# Fitting a helical minibinder to a Crp/Fnr regulator

The surface this minibinder covers is mostly helical, with loops along its edge. Leucines, a valine and a phenylalanine lie among serines and charged side chains. It belongs to a Crp/Fnr family transcriptional regulator from Alphaproteobacteria.

Target sequence: MGSNELITDGLLRSGKWFSRLPKDIQAAMLTSGRMRQLVHREVLFEQESEASGLHAVIDGEIRIHRLVRSGSQFMMGIIRPGEWTGFLSCLDGLPHSYAGIGQSATKVFTVPRDSVLRIFERDVPTFRLLLEPELVISRKLSRHLTDLSTRSLAQRVASRLSELGRWAYSEDEGPITPLKQISQEELAASVGATRQRVNAILRDFQSREFLKLGYGSIVILNAEALESFASAD

The 76-residue binder meets it with its second and third helices.

Starting binder: SNSEEFEKLLKLFEKLFKKHEKDMPPDVRKIFKLMFKIARDSDADDDEDVFDLFLLFFRLFARYLKYIKKKKKKKK

Every structure and binding effect described here is computed, not measured. Each variant is built on and compared with the best design so far, called the reference.

## The target's Glu121 and Ser138

R59L, in the binder's helix 3, leaves computed binding about the same and is not kept. Arg59 hydrogen-bonds to the target's Ser138, whereas leucine finds no lasting partner. That bond appears to contribute little in the starting design.

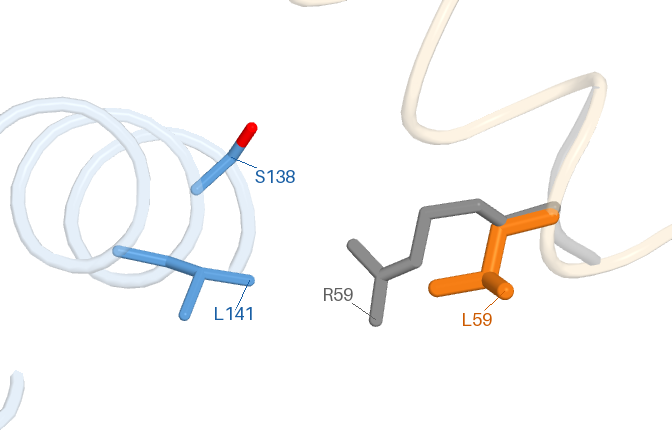
R59L, with the old side chain in gray, the new one in orange, and target residues Ser138 and Leu141 in blue. Here and below, any dashes link polar atoms that lie close in one sampled model; the text counts only contacts that most of the models share.

K30R, in helix 2, ranks better and becomes the reference. Both lysine and arginine form a salt bridge with the target's Glu121, though arginine's broad, flat charged group may suit the carboxylate better. Elsewhere, helix 3 gains contacts with the target's Ser138 and Ser142, while the binder's Met35 loses its partners, so the benefit could also reflect a shift in how the binder sits.

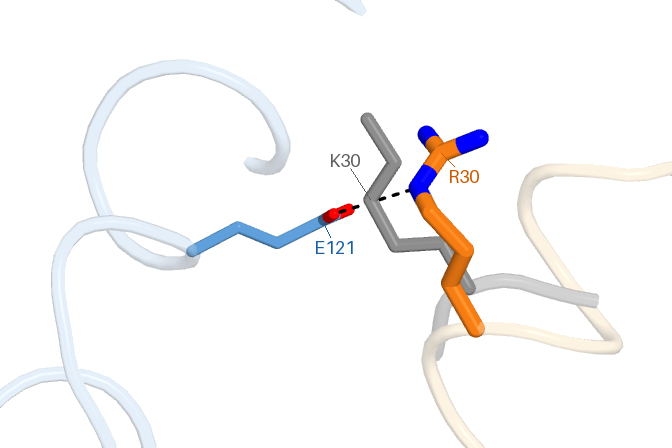
K30R beside the target's Glu121.

Combining R30Y with R59Q sends computed binding down sharply, and both are discarded. In the reference, Arg30 pairs with the target's Glu121, and Arg59 now pairs with its Glu134. The variant neutralizes both arginines and cannot be placed reliably on the target. Lost charge pairing is a plausible cause, but the two effects cannot be separated.

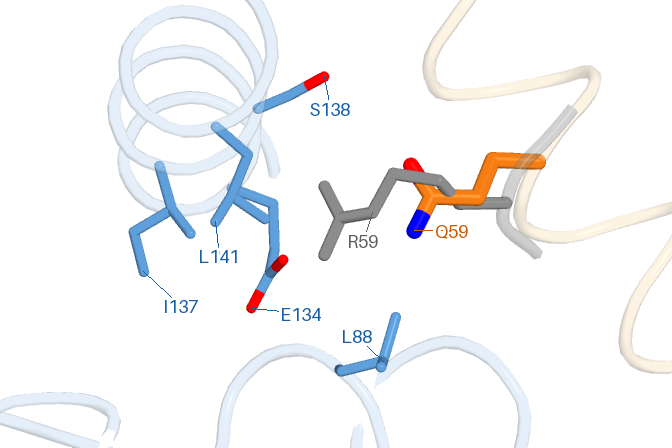
R59Q among target residues Glu134, Ile137, Ser138 and Leu141.

## Helix 3, from the target's Leu135 to its Asp92

With L56V, the ranking holds about level and the reference stays. Leu56, midway along helix 3, rests against the target's Leu131, Glu134 and Leu135. The shorter valine loses Leu131 and a backbone hydrogen bond to the target's Ser138, but apparently preserves enough nonpolar contact.

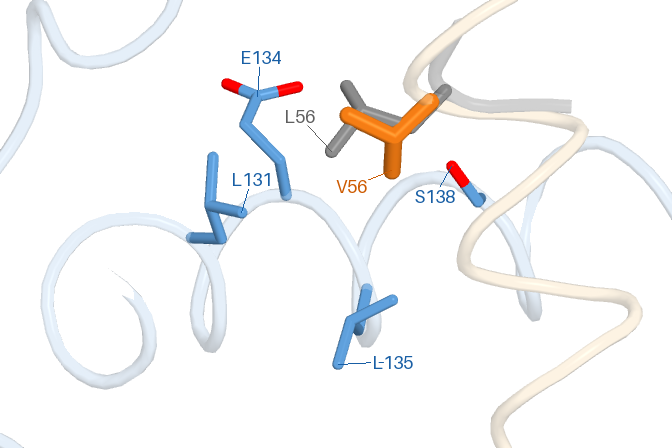
L56V facing the target's Leu131, Glu134, Leu135 and Ser138.

L53Q with R63N is expected to reduce affinity, so neither carries forward. Gln53 still meets the target's Leu135, but brings a polar amide to a greasy neighbor. Arg63 forms a salt bridge with the target's Asp92 and hydrogen bonds with its Ser97 and Pro95 backbone, whereas the short, neutral asparagine only grazes its Leu94. Either substitution could account for the decline.

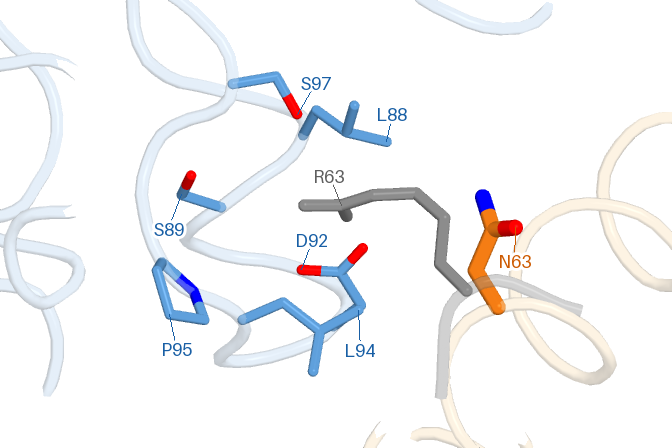
R63N near the target's Asp92, Leu94, Pro95 and Ser97.

L55F makes little difference to computed binding and is set aside. Leu55 lies against the target's Ser138 and Ser142, and the larger ring also reaches Leu141. The binder's Phe51, Asp52 and Leu56 give up contacts nearby, which may cancel the gain.

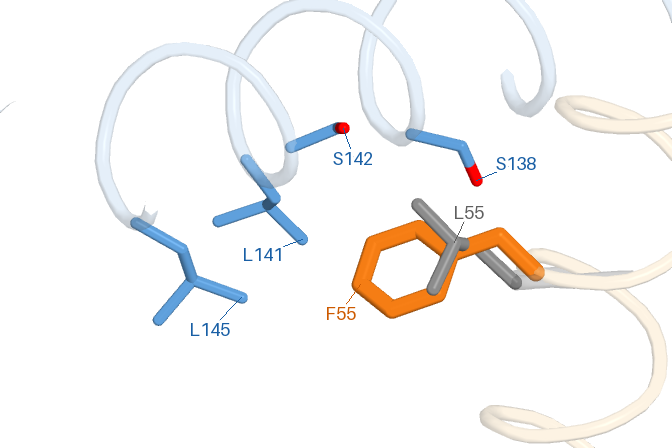
L55F alongside the target's Ser138, Leu141, Ser142 and Leu145.

The L60S variant ranks worse, so leucine stays. Leu60 nestles against the target's Leu88, Leu91 and Asp92, while serine merely brushes Leu88 and Asp92. A small polar side chain probably leaves these target leucines poorly covered, giving up the benefit of hiding them from water.

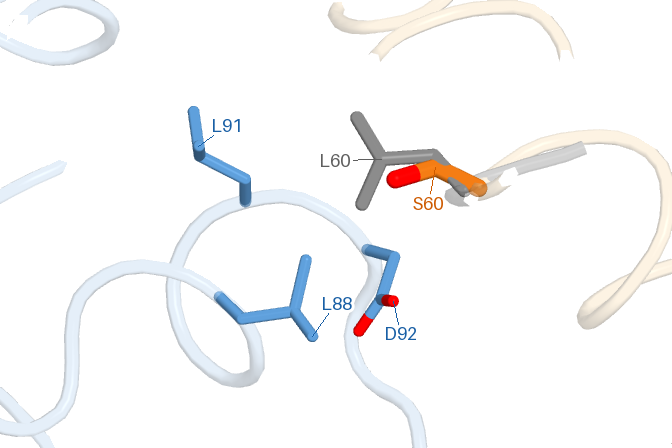
L60S opposite the target's Leu88, Leu91 and Asp92.

D52Q and R63K together rank about even with the reference and are not adopted. Gln52 trades a salt bridge with the target's Arg139 for hydrogen bonds to that residue's backbone and to Ser142. Lys63 retains the salt bridge to the target's Asp92 and the hydrogen bond to Ser97. The contrast with asparagine suggests that length and positive charge suit position 63, although both variants carry a second substitution.

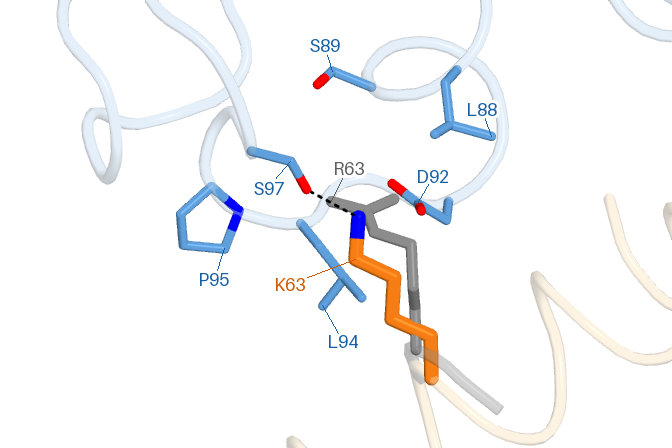
R63K near the target's Asp92, Leu94 and Ser97.

L56R ranks far worse and is dropped. Where leucine sits against the target's Leu131 and Leu135, arginine yields no dependable model of the complex. Burying a long, charged side chain there is probably too costly, even with the target's Glu134 close by.

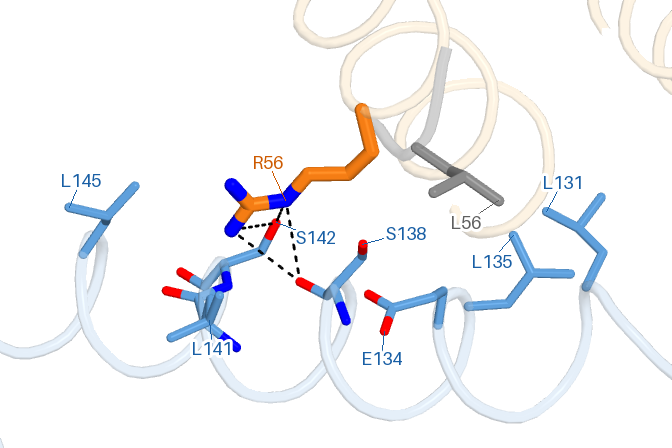
L56R with the target's Leu131, Glu134, Leu135 and Ser138.

For L34I plus L56Q, computed binding goes down steeply, and the reference stands. The binder's Leu34, in helix 2, normally touches the target's Phe127, but this variant's placement is too uncertain to show new contacts. A need for a nonpolar residue at 56 would fit the valine, arginine and glutamine results alike, though the altered branching at 34 may contribute.

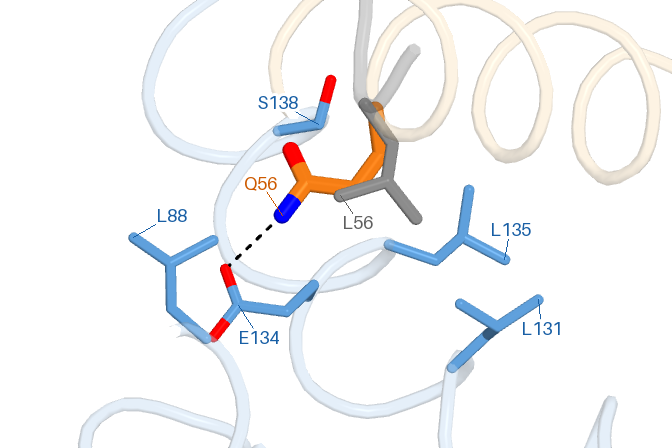
L56Q among the target's Leu88, Leu131, Glu134 and Leu135.

## Around the target's Phe127 and Arg128

I31L with Y67I is expected to reduce affinity greatly, and neither is retained. In helix 2, Ile31 fits against the target's Leu91, Leu117 and Phe127, while in helix 3, Tyr67 covers its Leu94 and Pro95. No trustworthy bound arrangement emerges for the variant. Both replacements are hydrophobic, which suggests that shape matters at one or both sites.

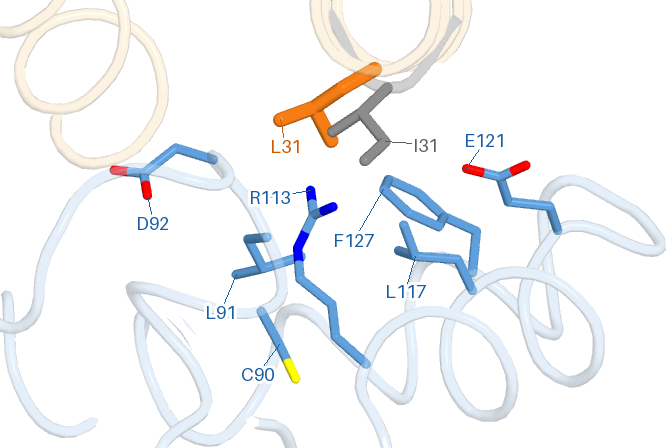
I31L surrounded by the target's Leu91, Leu117, Glu121 and Phe127.

With I38V in helix 2 and E48R in helix 3, computed binding goes up, and both enter the reference. Ile38 touches the target's Val124, Phe127 and Arg128; valine touches Arg128 and Leu131, and other helix 2 residues gain contacts with the target's Glu121 and Phe127. Glu48 has no regular partner, and Arg48 lands near the target's Arg139, where like charges should repel. Helix 2 may settle more comfortably, but neither substitution can be credited alone.

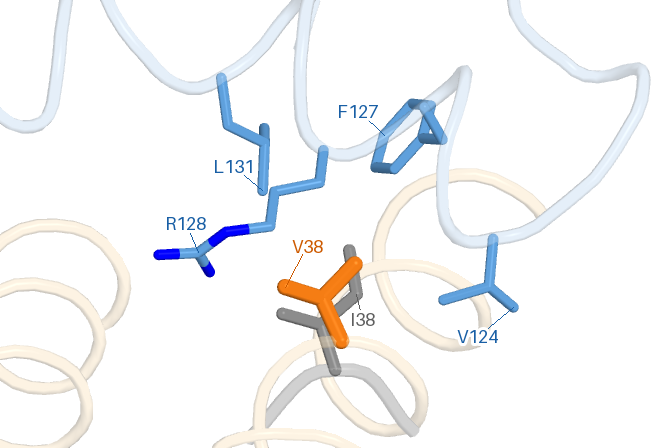
I38V beside the target's Val124, Phe127, Arg128 and Leu131.

D49F, early in helix 3, is expected to enhance affinity and is carried forward. Aspartate forms a salt bridge with the target's Arg128, while phenylalanine lies against both Arg128 and Leu135. Arginine offers a ring a sizeable surface to rest on, and covering it along with the leucine seems to be worth more than the charge pair.

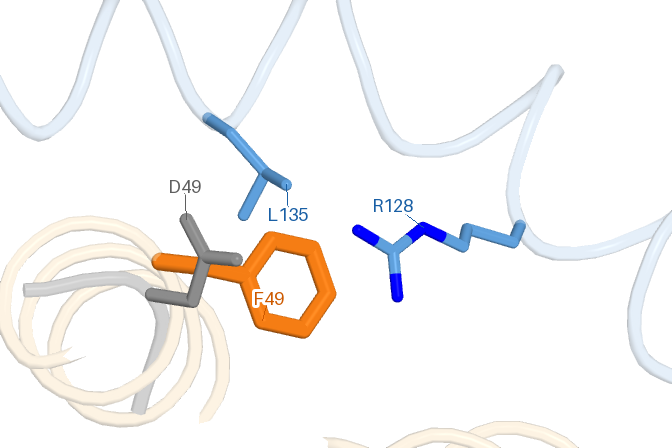
D49F with the target's Arg128 and Leu135.

The helix 2 pair I31V and D41E ranks better, giving a new reference. Val31 keeps the target's Leu91 and Phe127 but lets go of Leu117 and Glu121. Glu41 touches the target's Val124, just as aspartate does. These contacts do not explain the improvement.

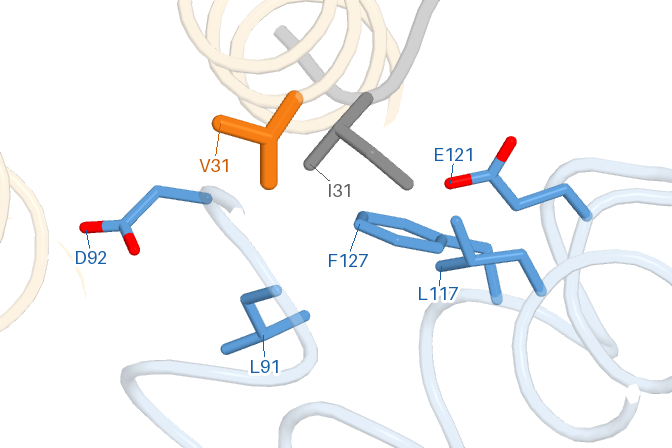
I31V near the target's Leu91, Leu117, Glu121 and Phe127.

## Along the target's Ser138 and Arg139

L55F, tried on this reference, leaves the ranking essentially unchanged and is not taken up. Leucine touches the target's Ser138, and the ring extends to Leu141 and Leu145. Meanwhile, the binder's Val31 loses the target's Phe127, and its Arg48 loses a salt bridge to the target's Glu171. Again, gains and losses may balance.

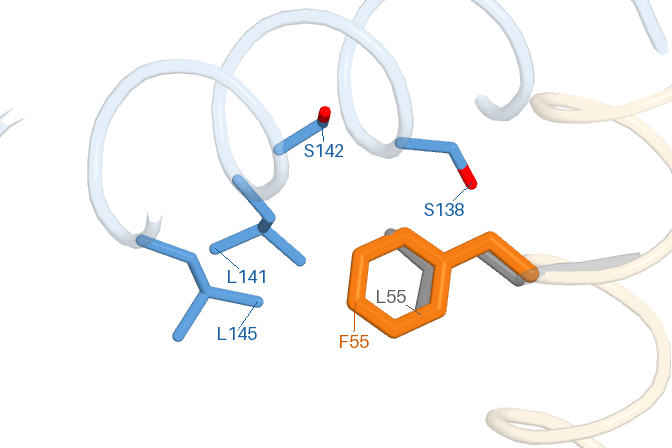
L55F with the target's Ser138, Leu141, Ser142 and Leu145.

K18D with D52S has no clear effect on computed binding, so the reference remains. Position 18, in helix 1, makes no persistent target contact with either side chain. Ser52 stays against the target's Leu135 and Arg139, replacing the salt bridge to Arg139 with a hydrogen bond and losing the backbone bond to Ser138.

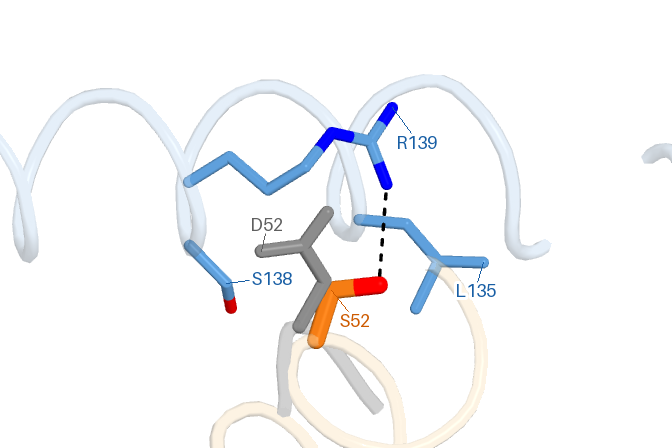
D52S beside the target's Leu135, Ser138 and Arg139.

S1G with D52S also ranks about the same and is not kept. The binder's first residue does not engage the target as either serine or glycine, and Ser52 again hydrogen-bonds to the target's Arg139. Together with the glutamine variant, this suggests that position 52 does not need a negative charge.

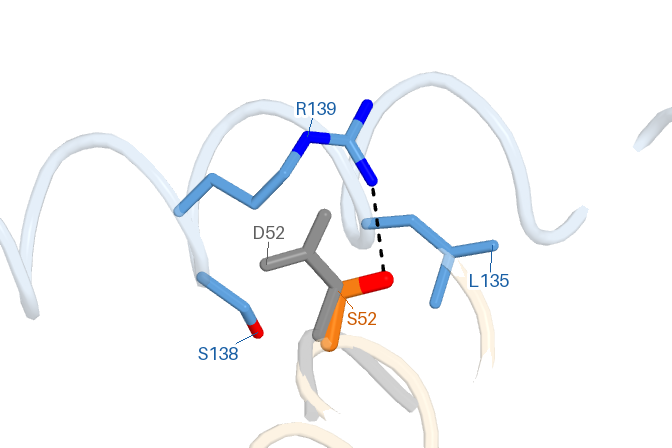
D52S facing target residues Leu135, Ser138 and Arg139.

## The whole interface

The best design carries K30R, I31V, I38V, D41E, E48R and D49F, and it ranks far better than the start, with a confidently predicted interface.

Final binder: SNSEEFEKLLKLFEKLFKKHEKDMPPDVRRVFKLMFKVARESDADDDRFVFDLFLLFFRLFARYLKYIKKKKKKKK

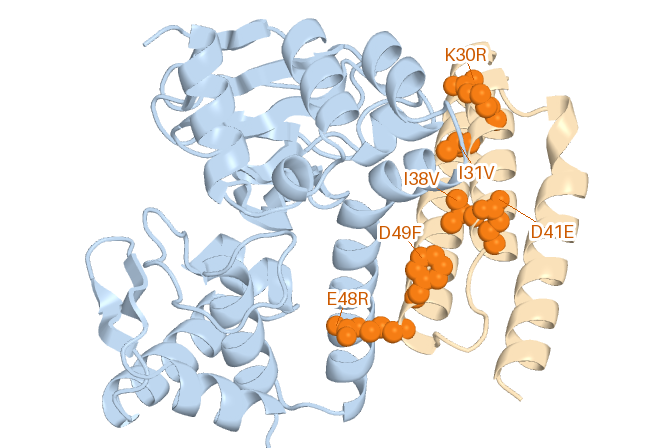
The final complex, with the target in pale blue, the binder in pale orange and the side chains that differ from the start as orange spheres.

The predictions favor a nonpolar stripe along binder helix 3: phenylalanine at 49 against the target's Arg128 and Leu135, leucine or valine at 56 beside its Leu135, and leucine at 60 over its Leu88. Helix 2 adds Val31, Leu34, Met35 and Val38 around the target's Phe127 and Leu131, although each valine is supported only as part of a pair of substitutions.

Around that core, the models prefer long, positive side chains facing target acids: arginine at 30 for Glu121, and probably arginine or lysine at 63 for Asp92. Binder position 52 accepts neutral polar residues, and extra bulk at 55 brings no predicted gain.

The clearest things to avoid are arginine at 56 and serine at 60, and by inference other polar residues in that stripe. Paired substitutions also argue for caution in removing the arginines at 30 and 59 together, reshaping 31 and 67 together, or making 53 polar while shortening 63.